# Side-chain requirements of a minibinder against a transposase zinc-binding domain-containing protein

The target was a transposase zinc-binding domain-containing protein from Hyphomicrobiales, and the sequence used may represent a single domain of it.

Target sequence: MNHRIERNPTNGKIIPKRFTLEEIEEASANSYGLCLACGAEREACEPDARKYRCDACHHNTVYGAEEIALMGMMK

The binder was a minibinder of 93 residues, with the starting sequence: SLLRRLLRHSLKLLKYIKDPKVVKDLKDVVEMISGGKFDADTLKKFAKHLEKAVKNKEVKKFFKGDKKFGKELKKDIKELKKVIKEVEKDPNQ

Here is the predicted structure of the unmutated complex.
Amino acid sequence: MNHRIERNPTNGKIIPKRFTLEEIEEASANSYGLCLACGAEREACEPDARKYRCDACHHNTVYGAEEIALMGMMK
Amino acid sequence: SLLRRLLRHSLKLLKYIKDPKVVKDLKDVVEMISGGKFDADTLKKFAKHLEKAVKNKEVKKFFKGDKKFGKELKKDIKELKKVIKEVEKDPNQ
Repeated sequence: MNHRIERNPTNGKIIPKRFTLEEIEEASANSYGLCLACGAEREACEPDARKYRCDACHHNTVYGAEEIALMGMMK
Repeated sequence: SLLRRLLRHSLKLLKYIKDPKVVKDLKDVVEMISGGKFDADTLKKFAKHLEKAVKNKEVKKFFKGDKKFGKELKKDIKELKKVIKEVEKDPNQ
């Protein structure tokens, strides 16, 4: 699994991941969160989870499926 | 918190409902919510999609198995219609 943090080359800031509707539906149905920094999944995340720690990249950027959609992080 | 409840309802229906017409309408609702544009025209499309969904035979059958969900969704659609009228009067909401 190759979840990579992408950064704006001009300012070095993390470019947040965006997720397809299918990815958001799967996360909602299976109660997992998605990391906006690296795209990794985290189990046992409620739909409104915010800023949970990602086990893959260690940023506090895991969000629940409802939260991702409400934040406009859908593609 | 109306938009969060409508999103939650739409995602729940998408989990169980297979009729492709309903699936398409609910995906459009989720996409509209995520798009963040909440003028009166967008909210009317919201309400239209949700009103079609609650009249669908498969959805009505689902409501029989979860009556509380059905009542909550219908109540929130009614609230959405009130919000649409307020947005039409004062576009700066």

The site on the target was largely helical. One stretch supplied L21, E25, S28 and A29, another supplied E66, E67, A69 and L70, and loops added D48, G72, M73 and M74. It thus mixed acidic and nonpolar side chains, and the binder faced it with its first two helices. All structures and outcomes reported here were computed rather than measured, and remain unverified predictions. Each mutant was made from, and compared with, the working design, meaning the best design up to that point.

## Helix 2 beside the target's A69

The computed effect of S to L at position 34, in helix 2, was strongly negative for binding relative to the starting design. The serine had hydrogen-bonded to the backbone of the target's A69 and rested against A69 and M74. With leucine, the binder could not be placed reliably, which suggested that there was little room so close to the target's main chain.

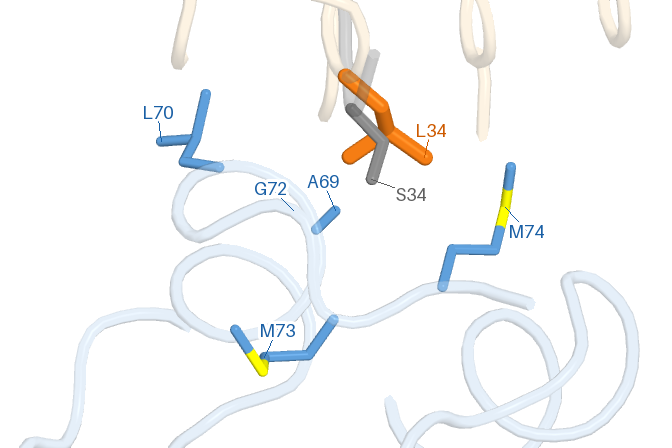
S to L at binder position 34, with the old side chain in gray, the new one in orange, and the target's A69, L70, G72, M73 and M74 in blue. Throughout, dashed lines are the polar contacts of just the one model drawn; the description keeps to bonds found in a majority of the models.

According to the prediction, the mutant with I to L at position 33 bound worse than the working design. This helix 2 residue only grazed the target, at L70 before the mutation and at A69 after it. Such marginal contacts did not explain the loss.

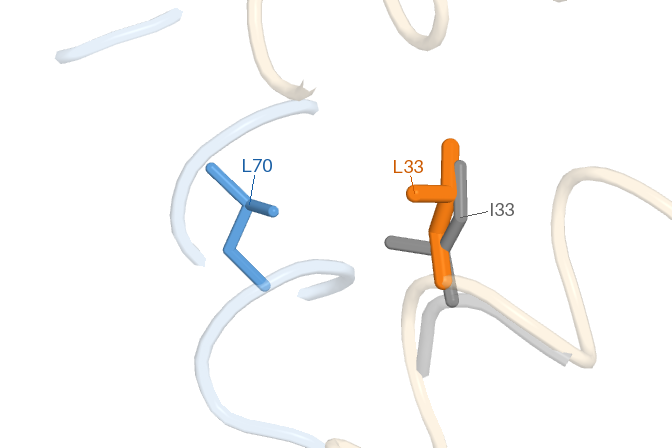
I to L at position 33, beside the target's L70.

## Helix 1 against the target's E66 and L70

Changing R to I at position 4, in helix 1, presumably made the binder far inferior to the working design. The arginine had formed salt bridges with the target's E66 and E67 while lying against L70. Isoleucine offered nonpolar surface but neither the charge nor the reach, which probably explained why no dependable binding mode emerged.

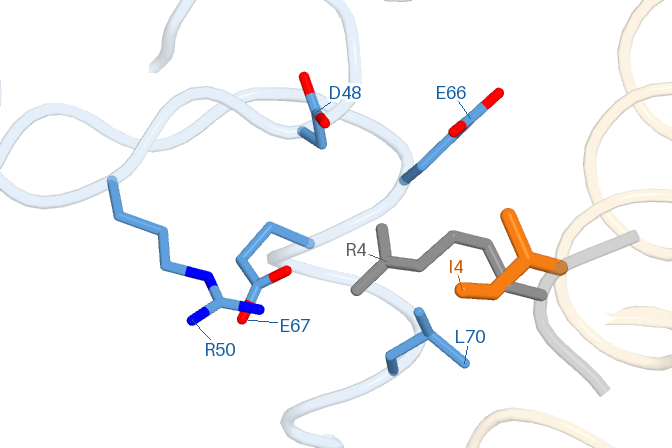
R to I at position 4, with the target's D48, R50, E66, E67 and L70.

L to P at position 7 was computed to be highly unfavorable for binding. One turn along from R4, the leucine had nestled against the target's E66, A69 and L70, whereas the mutant's placement was uncertain. Proline lacks a backbone amide hydrogen and may have distorted helix 1, besides removing that packing.

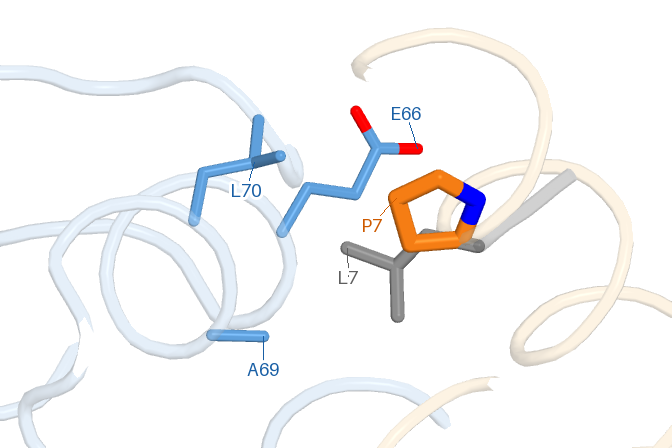
L to P at position 7, with the target's E66, A69 and L70.

The mutant with L to R at position 7 was predicted to bind far worse than the working design, and it yielded no trustworthy complex. Although the target's E66 offered a possible charge partner, a long cationic side chain was probably hard to fit where leucine had met A69 and L70.

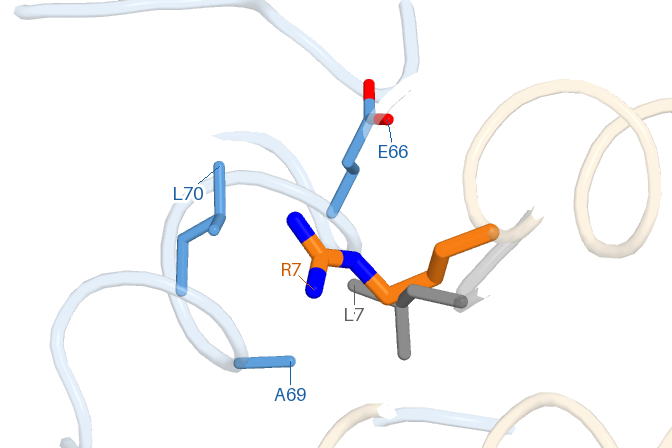
L to R at position 7, facing the target's E66, A69 and L70.

In terms of binding, L to N at position 11 presumably left the binder much poorer than the working design. This helix 1 leucine had only brushed the target's E25, S28 and E66, yet the mutant had no well-defined position on the target. The contacts alone did not account for this; leucine may have helped to exclude water or to support the binder's own fold.

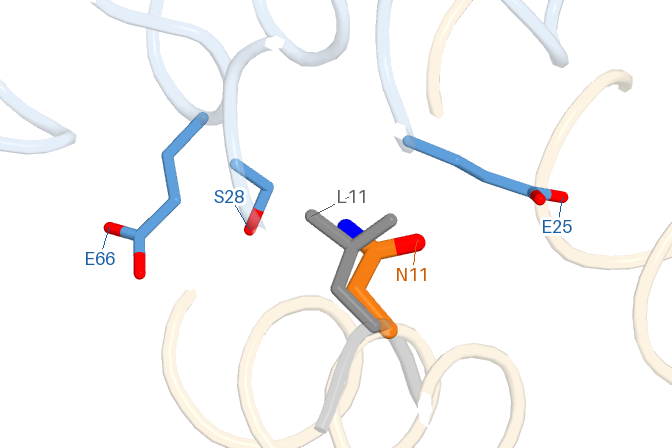
L to N at position 11, overlaid on the earlier design's pose, with the target's E25, S28 and E66.

## Across the face of both helices

The computed outcome of L to M at position 14, in helix 1, was flat for binding, and leucine was retained. Both side chains lay against the target's E25, so a flexible nonpolar residue of similar size appeared to serve equally well.

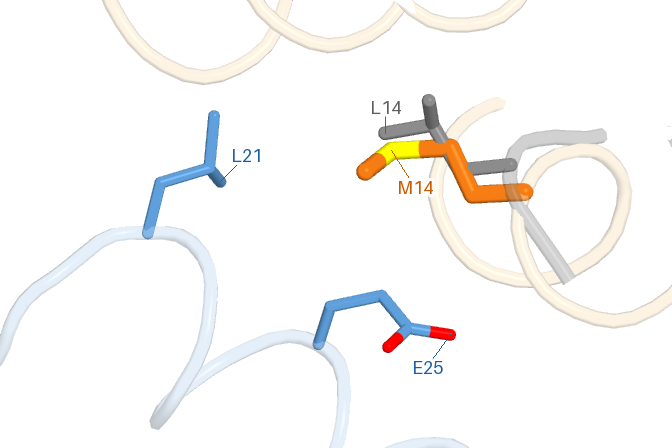
L to M at position 14, near the target's L21 and E25.

In the prediction, the mutant with L to D at position 7 bound far less well than the working design. No convincing arrangement replaced the leucine's contacts with the target's E66, A69 and L70. Aspartate would have put a negative charge beside E66 and against nonpolar surface, plausibly incurring both repulsion and a cost for shedding water.

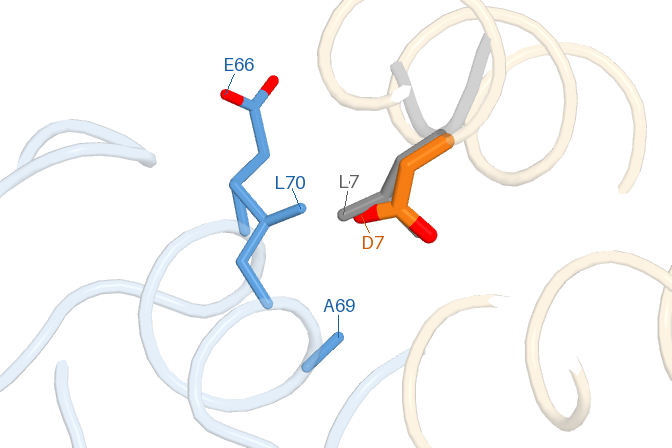
L to D at position 7, overlaid on the earlier design's pose, with the target's E66, A69 and L70.

S to T at position 34 presumably left the binder on par with the working design, which kept its serine. Threonine preserved the contacts with the target's A69 and M74 but lost the backbone hydrogen bond. That bond therefore seemed dispensable, making bulk the likelier reason for the earlier result with leucine.

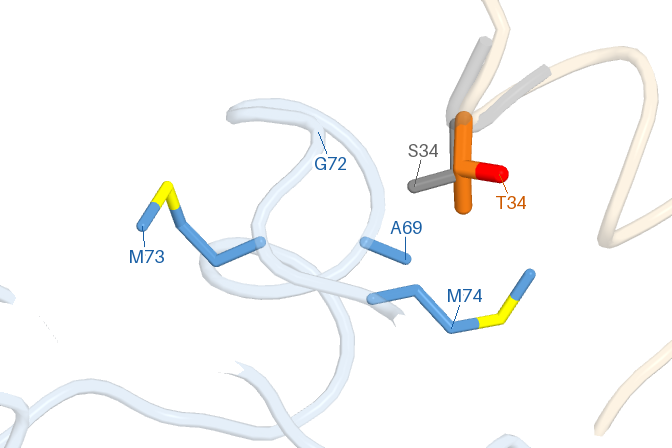
S to T at position 34, with the target's A69, G72, M73 and M74.

Computed against the working design, L to R at position 11 was strongly negative for binding. The leucine's light contacts with the target's E25, S28 and E66 gave way to an uncertain placement, despite the glutamates available to arginine. Taken with the asparagine mutant, this suggested a need for nonpolar character here.

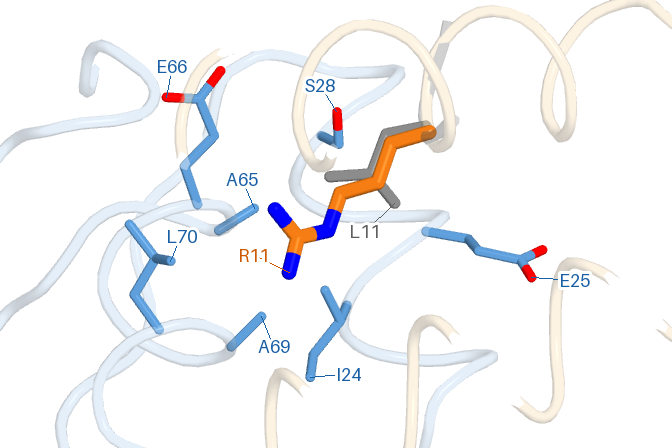
L to R at position 11, overlaid on the earlier design's pose, among target residues including E25, S28, E66 and L70.

The prediction had the mutant with R to T at position 4 binding worse than the working design. Threonine, short and neutral, could not reproduce the salt bridges to the target's E66 and E67 and was unlikely to cover L70 as arginine had. As with isoleucine, the modelled complex was unreliable.

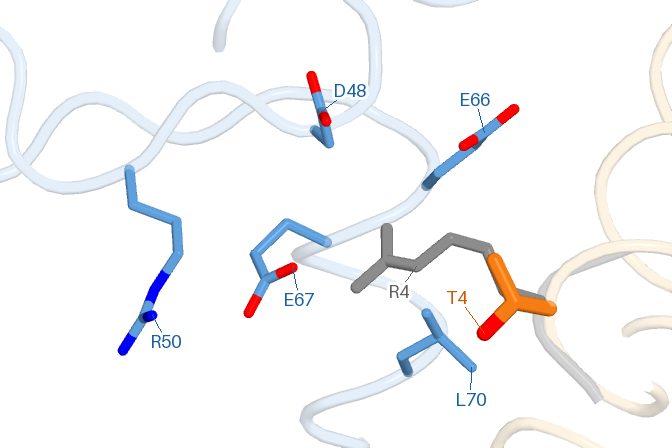
R to T at position 4, with the target's D48, R50, E66, E67 and L70.

For binding the target, E to R at position 31, in helix 2, presumably made the binder far superior to the working design. The glutamate had touched only the target's M74, whereas arginine lay against both L21 and M74. The binder's K27 also gained a salt bridge with the target's E25. Broader packing and the reversal of a negative charge near an acidic surface may both have contributed. This mutant became the working design.

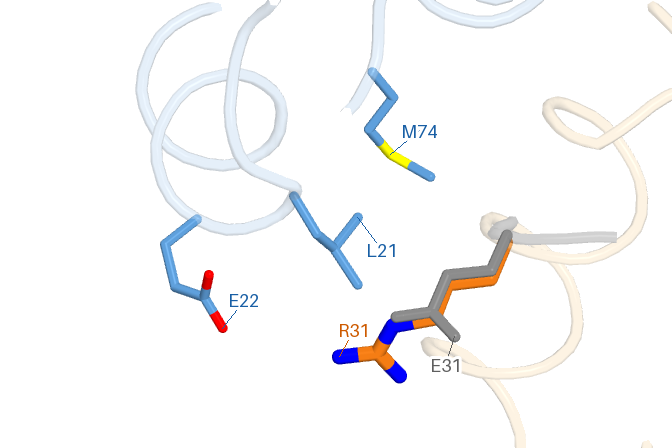
E to R at position 31, with the target's L21, E22 and M74.

## Around the target's glutamates

R to K at position 4 was computed to be strongly detrimental to binding relative to the new working design. Lysine kept the salt bridge with the target's E67 and the contact with L70, but did not bridge to E66. Charge alone thus appeared insufficient, perhaps because arginine's broad guanidinium group suited the pair of carboxylates better than a compact amine.

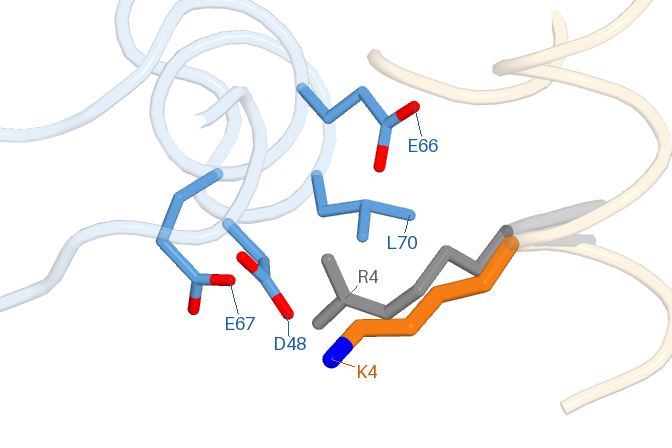
R to K at position 4, with the target's D48, E66, E67 and L70.

According to the prediction, the mutant with K to Q at position 27, in helix 2, bound better than the working design. The lysine had rested on the target's L21 and formed salt bridges with E22 and E25; glutamine kept the L21 contact and hydrogen-bonded to E25. Exposed salt bridges often yield little net energy, and a neutral amide may have sat more comfortably one turn from the binder's R31. The mutation was carried forward along with R31.

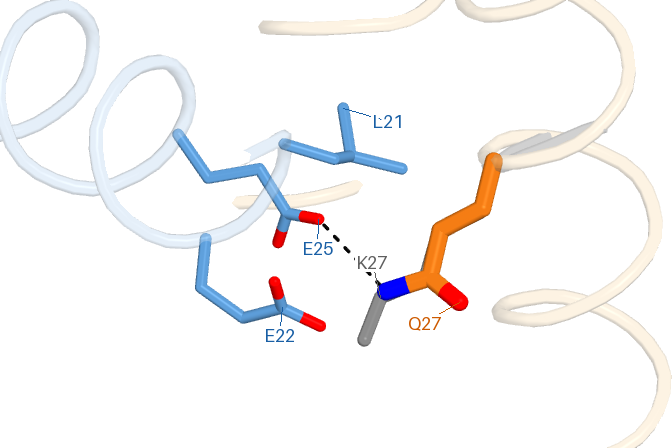
K to Q at position 27, with the target's L21, E22 and E25.

L to N at position 7 presumably produced a binder comparable to the working design, and it was not adopted. Asparagine gave up contact with the target's A69, stayed against L70 and hydrogen-bonded to the backbone of E66. Elsewhere, the binder's L11 shifted from the target's S28 to E66, its R4 lost the salt bridge to E66, and its R31 left M74. The new hydrogen bond may have offset these losses. The result also cautioned against blaming the outcome of lysine at position 4 solely on the missing E66 bridge.

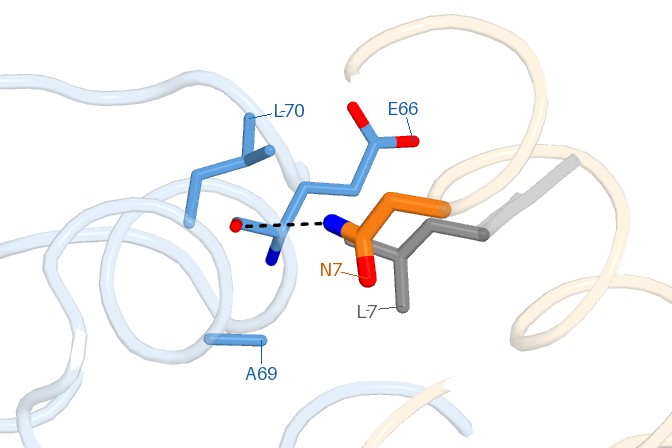
L to N at position 7, with the target's E66, A69 and L70.

The computed effect of L to I at position 7 was negative for binding, so leucine stayed. Isoleucine met the same target residues, E66, A69 and L70, while the binder's R4 gained packing against E66 and its R31 lost contact with M74. Because that loss had been tolerated in the asparagine mutant, the contacts gave no clear explanation. Branching next to the backbone may have fitted this helical position less well.

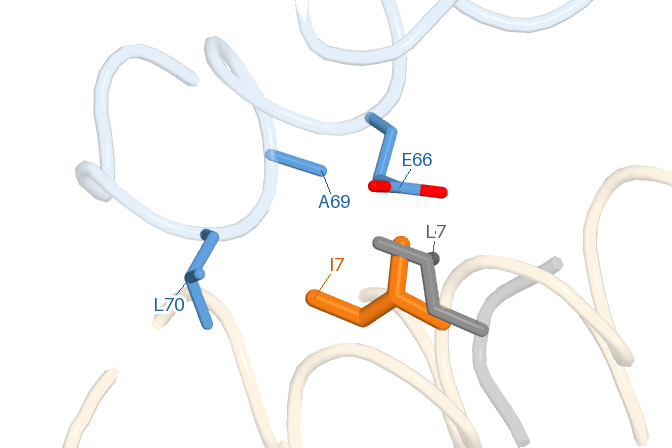
L to I at position 7, against the target's E66, A69 and L70.

## The interface as a whole

The best design overall combined E to R at position 31 with K to Q at position 27. It was predicted to bind far better than the starting design, and its interface was modelled with confidence.

Final sequence: SLLRRLLRHSLKLLKYIKDPKVVKDLQDVVRMISGGKFDADTLKKFAKHLEKAVKNKEVKKFFKGDKKFGKELKKDIKELKKVIKEVEKDPNQ

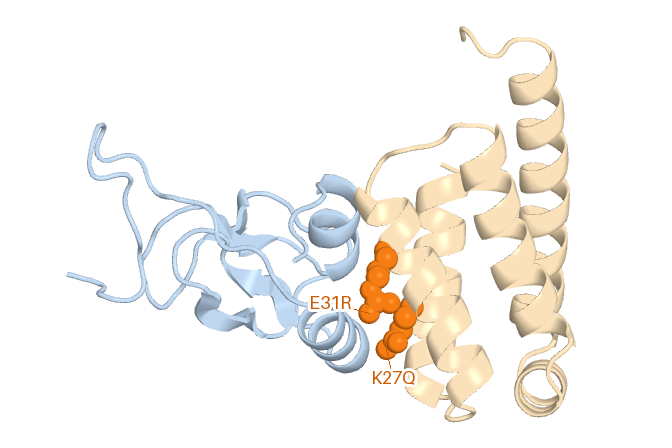
The whole final complex, with the target in pale blue, the binder in pale orange, and the mutated side chains Q27 and R31 as orange spheres.

On helix 1, the predictions favored arginine at position 4, spanning the target's E66 and E67 and covering L70; isoleucine, threonine and even lysine fell short. Position 7 was well served by leucine and, in the final background, tolerated asparagine, whereas proline, isoleucine and either charge were disfavored. Position 11 favored leucine over the polar alternatives despite its sparse contacts, and position 14 accepted leucine or methionine. The binder's R8, paired with the target's E66, and K15, against A29, also contributed contacts but were never varied.

On helix 2, the predictions favored glutamine over lysine at position 27, beside the target's L21 and E25, and arginine over glutamate at position 31, across L21 and M74. The untested V30 also lay against L21. Position 33 preferred isoleucine to leucine, and position 34 called for a small side chain such as serine or threonine. Overall, the predictions argued against acidic side chains near the target's glutamates, bulk beside the backbone of A69, and positive charge added in place of the leucines at positions 7 and 11.